The target is a bacterial AraC-type helix-turn-helix domain protein: MSASSFHKHFRAVTSLSPLQFQKQLRLIEARRLMLAAGNTASSAAFAVGYESVPQFTREYRRMFGLPPARDMEAAKEKVRAAA

The starting binder is a nanobody, numbered sequentially along its chain: QVQLVESGGGLVQAGGSLRLSCAASGSSISSYNIGWYRQAPGKQRDFLAVINLLGLTYYADSVKGRFTISRDNAKNTAYLQMNSLKVEDTAVYYCAAYTFDDNGRDYWGQGTQVTVSS

In silico complex, binder last:
């Protein structure tokens, strides 16, 4: 199966391109690294394969609604409220 | 390229409900992550909710449990169901559409006013 044929078939079945799927999985992993492992936004971005922190920040916001720093700020506020 | 039009805003009493619609044209909504935001006078635009291509949803803590984002691909429309409205929810509400394939472009509607009275 050629790469072009795979992309057409994948899109027909899932409504997603393989690239969009890969990018969304990378962003999910980056968020996990920041929440669970304590990574900075920069280190999480590089760990999942971004070469540009600004590009990571834009795509993260498109995925989760907030840029990384604000998303982590919201998570910290939850912890403070529980303490 | 997609065009978005919000509707369903208006005046509602505190404790009431509204359903906002985000009608898309020019492209299928199924190709986009969809978000809802709001902006009160003199304040920055605040994130409310997003639904991604995988169907996963994320909410701002301030609206979690009260607001629900959804989409109906057959109608090419996304929705924000807003329950238990408070005076603090008064704002202009915007929907946005995002792709990762289109050089990361953001598409925004013009907004719809929601006013919550006591």
């Amino acid at each position: 199966m050629s790469a072009s044929s795979f992309h057409k078939h994948f899109r027909a079945v899932t409504s997603l391109s393989p690239l969009q799927f890969q990018k969304q999985l990378r962003l999910i992993e980056a968020r996990r690294l920041m929440l669970a492992a304590g990574n900075t936004a920069s280190s999480a971005a590089f760990a999942v394969g971004y070469e540009s922190v600004p590009q990571f920040t834009r795509e993260y916001r498109r995925m989760f609604g907030l840029p990384p720093a604000r998303d982590m700020e919201a998570a910290k506020e939850k912890v403070r409220a529980a303490a | 390229q997609v065009q978005l039009v919000e509707s369903g805003g208006g005046l509602v009493q505190a404790g009431g409900s509204l359903r906002l619609s985000c009608a898309a044209s020019g492209s299928s909504i199924s190709s986009y992550n969809i978000g809802w935001y709001r902006q009160a006078p003199g304040k920055q635009r605040d994130f409310l909710a997003v639904i991604n291509l995988l169907g996963l949803t994320y909410y701002a803590d301030s609206v979690k449990g009260r607001f629900t984002i959804s989409r109906d691909n057959a109608k090419n429309t996304a929705y924000l169901q807003m329950n238990s409205l408070k005076v603090e929810d008064t704002a202009v509400y915007y929907c946005a559409a995002y792709t990762f394939d289109d050089n990361g472009r953001d598409y925004w509607g013009q907004g719809t006013q929601v006013t919550v009275s006591s």

All structures and binding effects described here are computed predictions, not measurements.

Up, down or flat: where does predicted binding go after the binder mutation Tyr98Glu? Far down. In the starting design, this CDR3 tyrosine rests against target Arg62. Glutamate might seem a natural partner for arginine, but the variant has no reliable modelled pose, which suggests that charge cannot replace the ring.

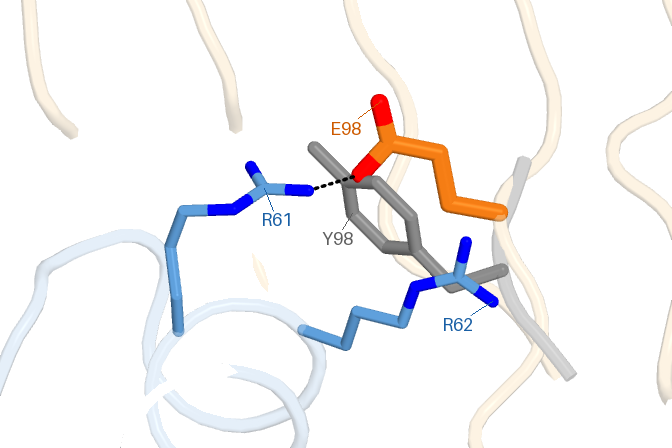
Tyr98Glu beside target Arg61 and Arg62, with the old side chain gray, the new one orange and target residues blue. These views use one predicted model apiece and draw its polar contacts as dashes; only those that persist from model to model count as bonds in the text.

Could Val50Ile weaken the interaction with the target? Yes, it is predicted to weaken it greatly. The CDR2 valine touches target Phe64, and with isoleucine the binder cannot be placed with confidence. Only one carbon is added, so space here may be tight.

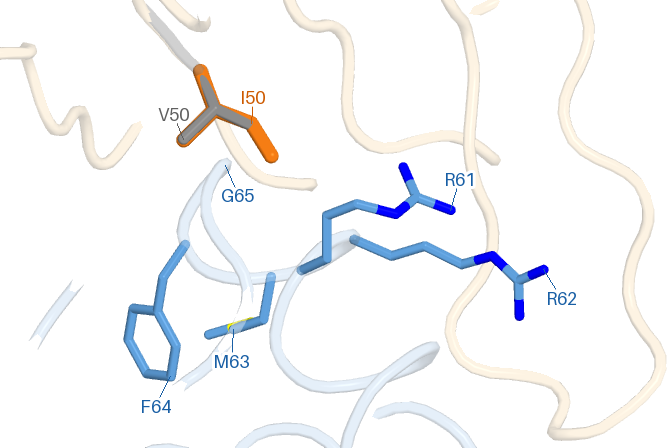
Val50Ile laid onto the earlier pose, near target Arg61 through Gly65.

Gain, loss or no change from Gly104Lys? A predicted loss. The backbone of this CDR3 glycine hydrogen-bonds to target Arg62, while the lysine variant's position is uncertain. Glycine permits backbone shapes that other residues resist, and the loop may need one to make that bond.

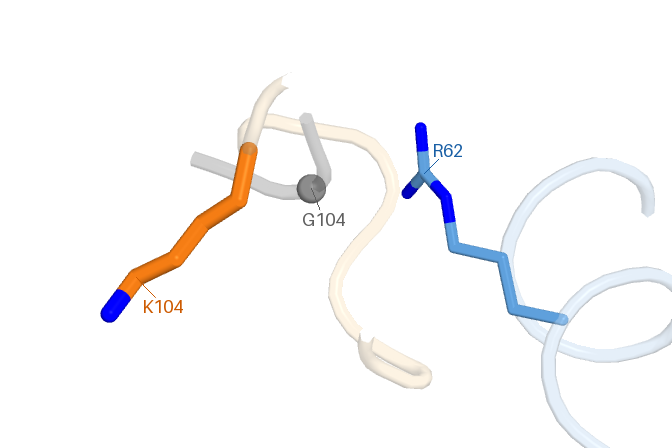
Gly104Lys overlaid on the earlier pose, beside target Arg62.

Is binding expected to go up, go down or stay flat with Asn33His? Up, and this variant replaces the starting design as the current lead. The CDR1 asparagine hydrogen-bonds to target Gln24 and the backbone of Arg62. Histidine instead bonds to the target backbone at both Arg62 and Met63, and lies against Phe64 and Gly65.

The pose also shifts. Binder Asn52 gains a bond to the backbone of target Phe64, binder Tyr58 meets target Arg70 and Glu73, and binder Phe47 leaves target Leu66. A compact ring that both packs and hydrogen-bonds seems to suit this junction of helix and loop.

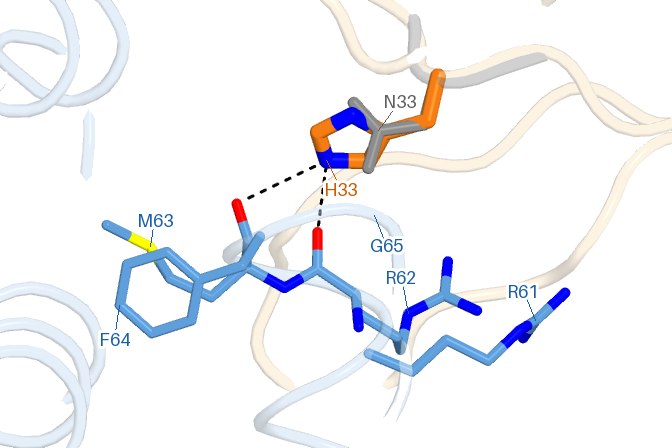
Asn33His near target Arg61 through Gly65, with the old binder laid onto the new pose.

Could His33Trp weaken the interaction? Yes, severely, according to the prediction. Histidine's bonds to the target backbone give way to a complex with no dependable arrangement. Tryptophan is also aromatic and can donate a hydrogen bond, but it is probably too bulky to take the same position.

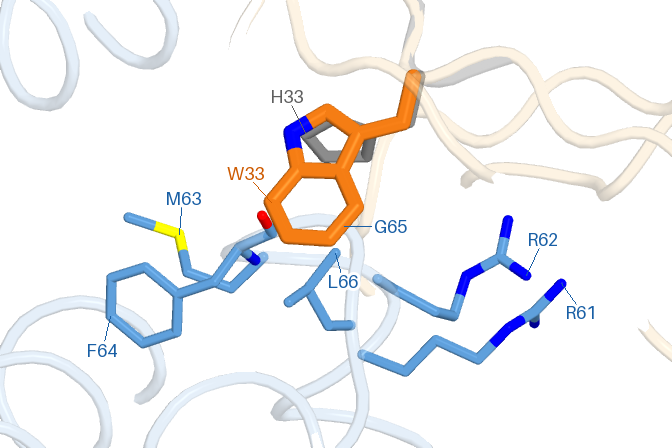
His33Trp placed on the earlier pose, alongside target Arg61 through Leu66.

Does Asn52Arg bring a gain, a loss or no change? A predicted gain, so it joins His33 in the current lead. The CDR2 asparagine bonds to the backbone of target Phe64, whereas arginine extends along target Gly65 and Leu66 and forms a salt bridge with Asp71.

Binder His33 also picks up a bond to the backbone of target Gly65, although the backbones of binder Thr99 and Arg105 lose theirs to target Arg62. Arginine's reach and positive charge plausibly outweigh those losses.

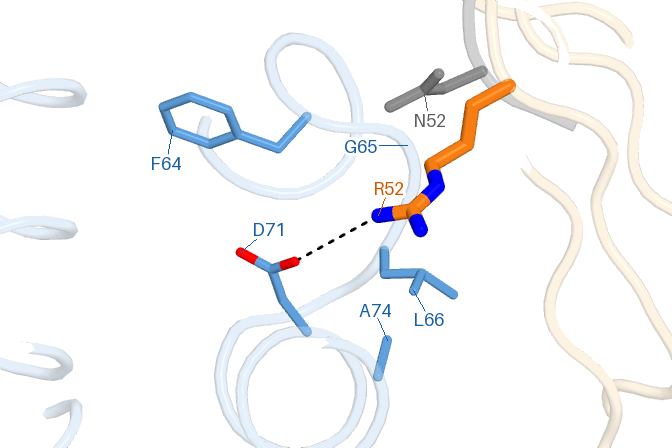
Asn52Arg with target Phe64, Gly65, Leu66, Asp71 and Ala74.

Up, down or flat after Phe100Ile? Predicted binding is about flat, and the lead keeps phenylalanine. This CDR3 ring touches target Gln20, Lys23, Gln24, Leu27 and Met63. Isoleucine gives up Gln20 and Leu27, adds packing against target Arg62 and preserves the backbone-to-backbone hydrogen bond with that residue. The full ring appears dispensable.

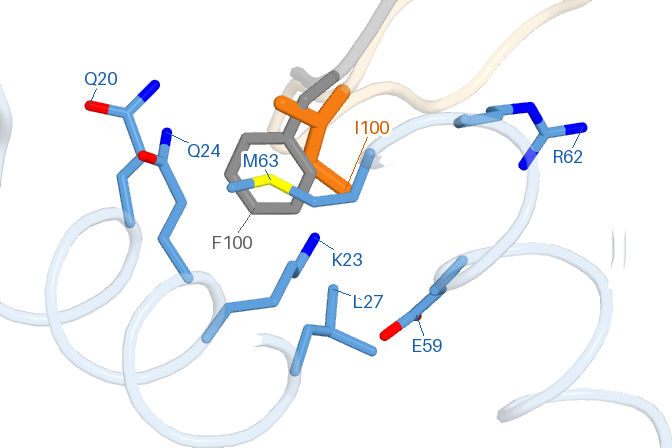
Phe100Ile among target Gln20, Lys23, Gln24, Leu27, Arg62 and Met63.

Might Asp106Trp loosen the binder's hold? Yes, a large weakening is predicted. The CDR3 aspartate forms salt bridges with both Arg61 and Arg62 of the target. Tryptophan removes the charge and adds bulk, and no convincing pose emerges. Either change could be responsible.

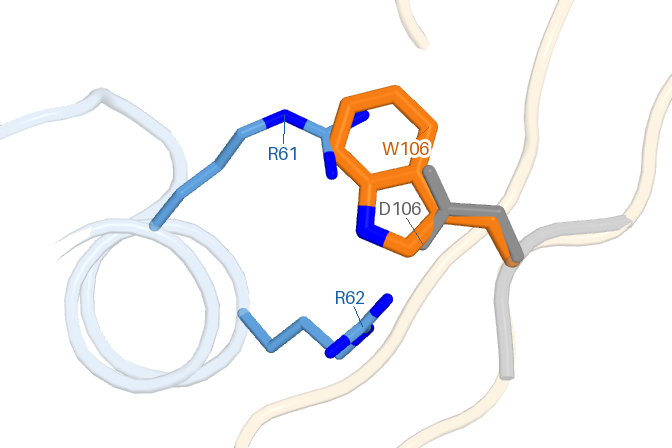
Asp106Trp superimposed on the earlier pose, next to target Arg61 and Arg62.

Gain, loss or no change from His33Gln? A large predicted loss. In the current lead, histidine bonds to the target backbone at Arg62, Met63 and Gly65 while nestling against Phe64 and Gly65. With glutamine, the binder's placement becomes doubtful. Since asparagine and tryptophan also trail histidine, the site seems to prefer a small polar ring.

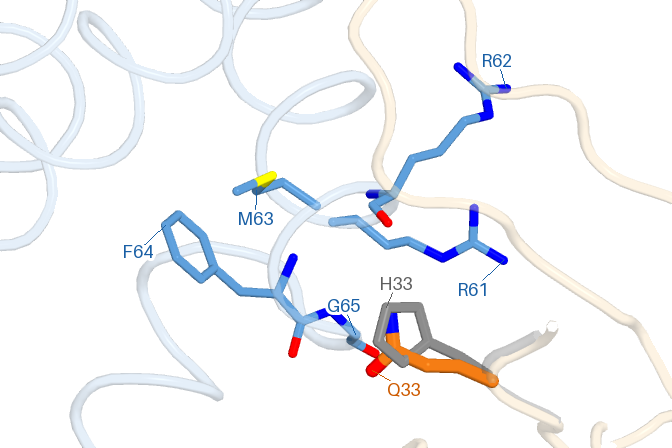
His33Gln laid onto the earlier pose, facing target Arg61 through Gly65.

Does Asp102Lys send predicted binding up or down, or leave it flat? It stays roughly flat, and the mutation is not kept. The CDR3 aspartate touches target Gln20 and bonds to it through its own backbone. Lysine keeps the contact without the bond. Tolerance of a reversed charge suggests that charge matters little here in this lead.

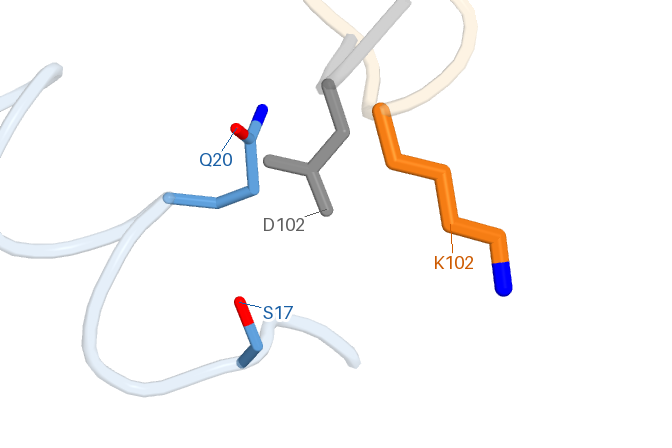
Asp102Lys near target Ser17 and Gln20.

Could Tyr98Arg weaken the interaction? Yes, the predicted drop is steep. The tyrosine now lies against target Arg61, Arg62 and Gly65 and bonds to the Gly65 backbone, while the arginine variant yields no trustworthy pose. Repulsion from the target's arginines may contribute, but glutamate also fares badly, so loss of the tyrosine's fit is the simpler inference.

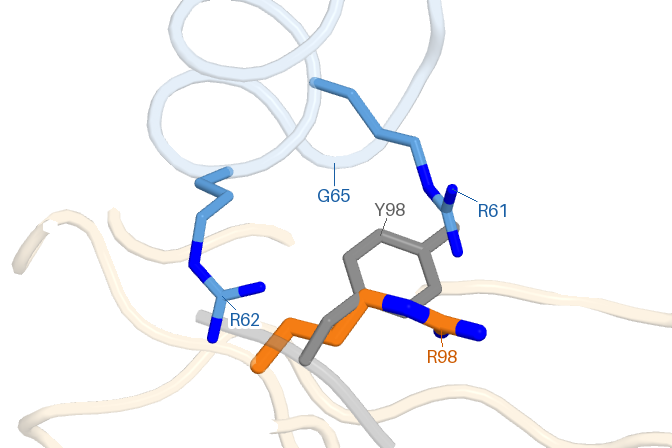
Tyr98Arg with target Arg61, Arg62 and Gly65.

Is Tyr58Phe a gain, a loss or no change? Essentially no change is predicted, so tyrosine stays. Both rings at this CDR2 position cover target Leu66, Arg70, Glu73 and Ala74. Phenylalanine drops a hydrogen bond to target Glu73 and adds contact with Glu77, suggesting that the hydroxyl contributes little overall.

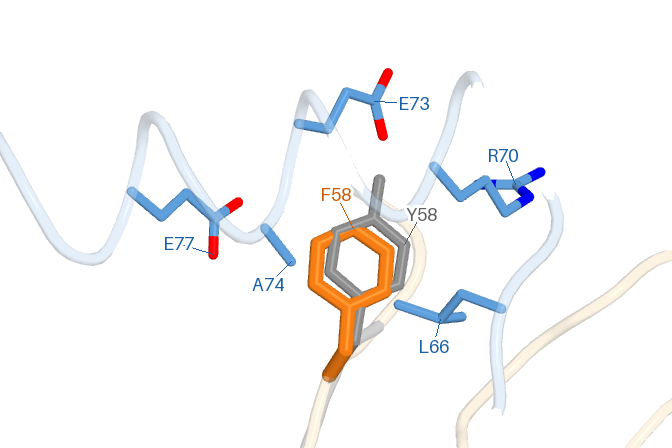
Tyr58Phe against target Leu66, Arg70, Glu73, Ala74 and Glu77.

Up, down or flat with Phe100Gln? About flat in the prediction, leaving the lead unchanged. Of the ring's packing partners, glutamine retains only target Met63, but it adds a hydrogen bond to Gln24. The backbone bond to target Arg62 survives with all three residues tried here, and may matter more than the side chain.

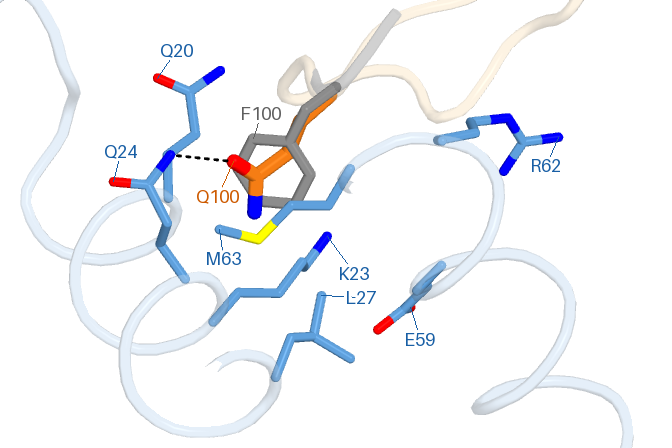
Phe100Gln among target Gln20, Lys23, Gln24, Leu27, Arg62 and Met63.

Could Asp106Tyr weaken binding? Yes, it is expected to weaken it sharply. Tyrosine cannot reproduce aspartate's salt bridges to target Arg61 and Arg62, and the modelled complex becomes unreliable. This round echoes the tryptophan result and points to a need for negative charge, though neither replacement separates charge from size.

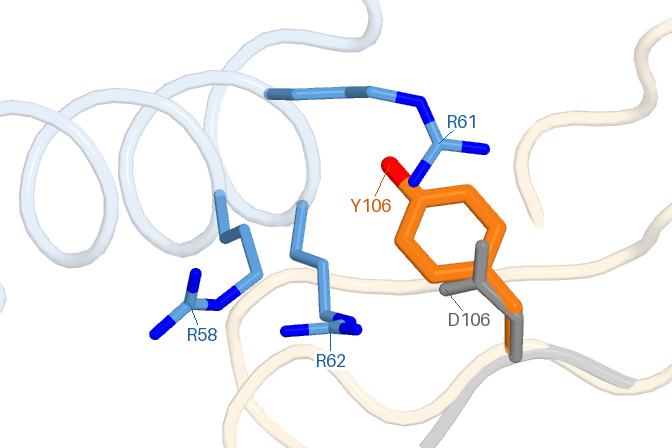
Asp106Tyr overlaid on the earlier pose, near target Arg58, Arg61 and Arg62.

Gain, loss or no change from Leu56Asp? A predicted gain, carried forward with His33 and Arg52. The CDR2 leucine only grazes target Lys78, whereas aspartate forms a salt bridge with it. Binder Arg52 gains a bond to the backbone of target Phe64, and binder Tyr58 reaches target Glu77. Binder Arg52 also comes near the like charge of target Lys78, a repulsion that the new aspartate may soften.

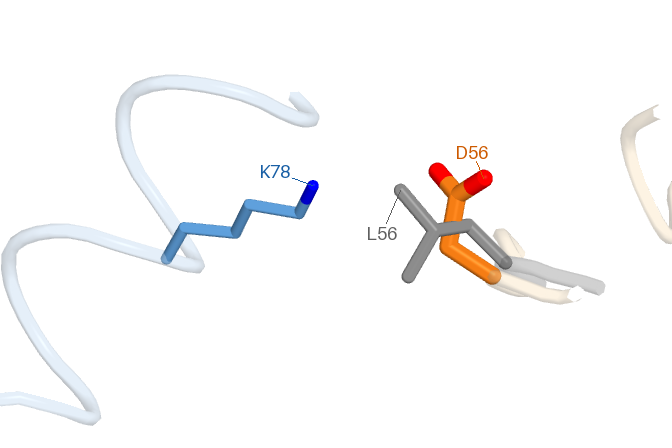
Leu56Asp beside target Lys78.

Is modelled binding up, down or flat after Tyr58Leu? Down by a wide margin. Tyrosine spans target Leu66, Arg70, Glu73, Ala74 and Glu77, but leucine reaches only Leu66 and Ala74. Binder His33 also loses contact with target Phe64, and binder Asp102 loses a salt bridge that this lead makes with target Arg11. Given that phenylalanine is tolerated, a broad aromatic face is probably what this helix surface needs.

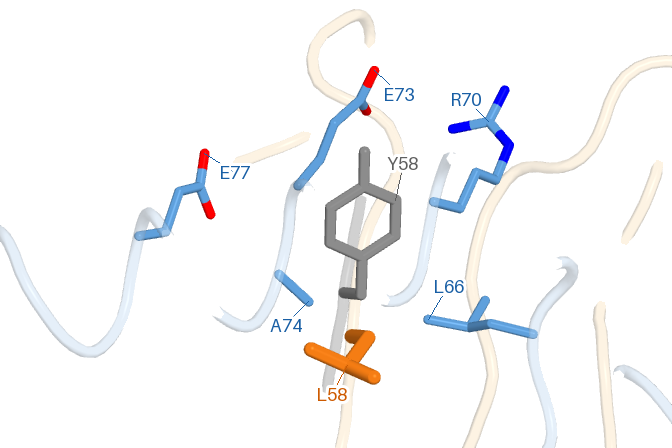
Tyr58Leu against target Leu66, Arg70, Glu73, Ala74 and Glu77.

Might Asp56Met weaken the interaction? Yes, weaker binding is predicted. The salt bridge to target Lys78 becomes a glancing contact, and binder Tyr58 leaves target Glu77. Binder Arg52 gains packing with target Leu66 and escapes the nearby charge of Lys78, apparently without making up the difference. Methionine and leucine both trail aspartate, supporting a role for the charge pair.

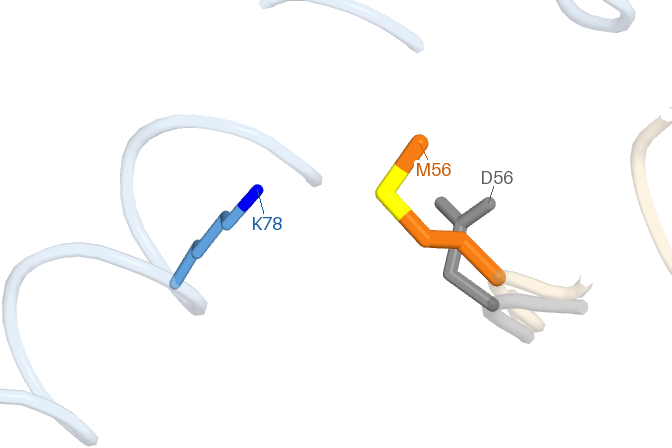
Asp56Met beside target Lys78.

Does Val50Met give a gain, a loss or no change? A predicted loss, so valine stays. Both side chains touch target Leu66, and the differences lie elsewhere. Binder Tyr37 loses its hydrogen bond to target Arg61, binder Tyr58 leaves target Glu77, and binder Arg52 trades target Gly65 for Leu66. The backbones of binder Thr99 and Arg105 regain bonds to target Arg62. These mixed changes do not clearly explain the result, though the earlier isoleucine round also suggests that larger side chains fit poorly.

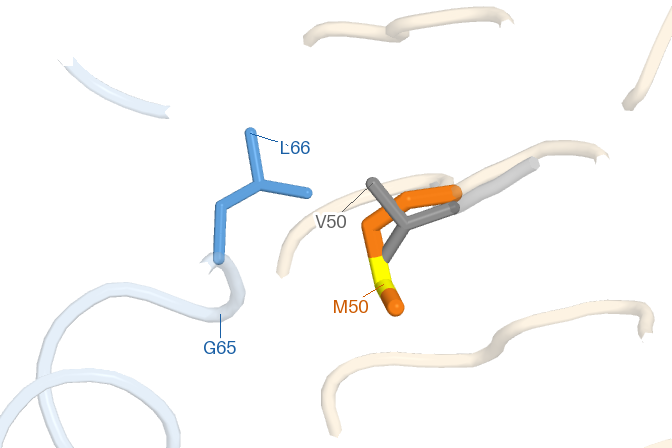
Val50Met near target Gly65 and Leu66.

The best design combines Asn33His, Asn52Arg and Leu56Asp, has a confidently modelled interface, and is predicted to bind far better than the start: QVQLVESGGGLVQAGGSLRLSCAASGSSISSYHIGWYRQAPGKQRDFLAVIRLLGDTYYADSVKGRFTISRDNAKNTAYLQMNSLKVEDTAVYYCAAYTFDDNGRDYWGQGTQVTVSS

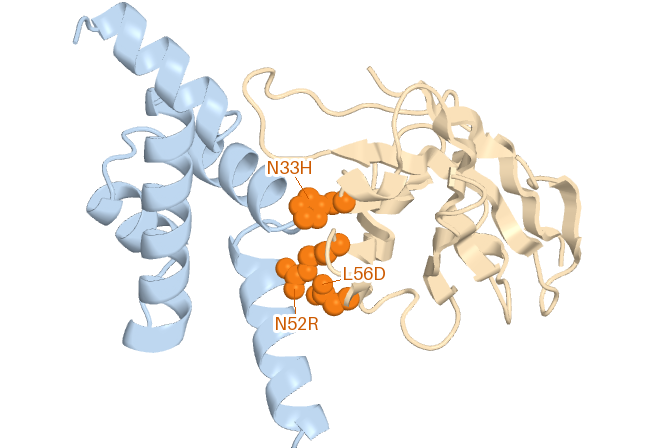
The final complex, with the target pale blue, the binder pale orange and the side chains that differ from the start as orange spheres.

The predictions favor a binder that grips the target from Arg61 to Leu66 and continues along the following helix. On the binder, that means histidine at 33 to bond with the target backbone, tyrosine at 98 to lie against target Arg61 and Gly65, and aspartate at 106 to pair with target Arg61 and Arg62. Along the helix, they favor arginine at 52 for target Asp71, aspartate at 56 for target Lys78, and tyrosine or phenylalanine at 58.

Binder positions 100 and 102 tolerate the replacements tried. The predictions argue against enlarging binder Val50, putting lysine at 104, using an amide or tryptophan at 33, charging position 98, removing the ring at 58, or exchanging the aspartates at 56 and 106 for larger, uncharged side chains.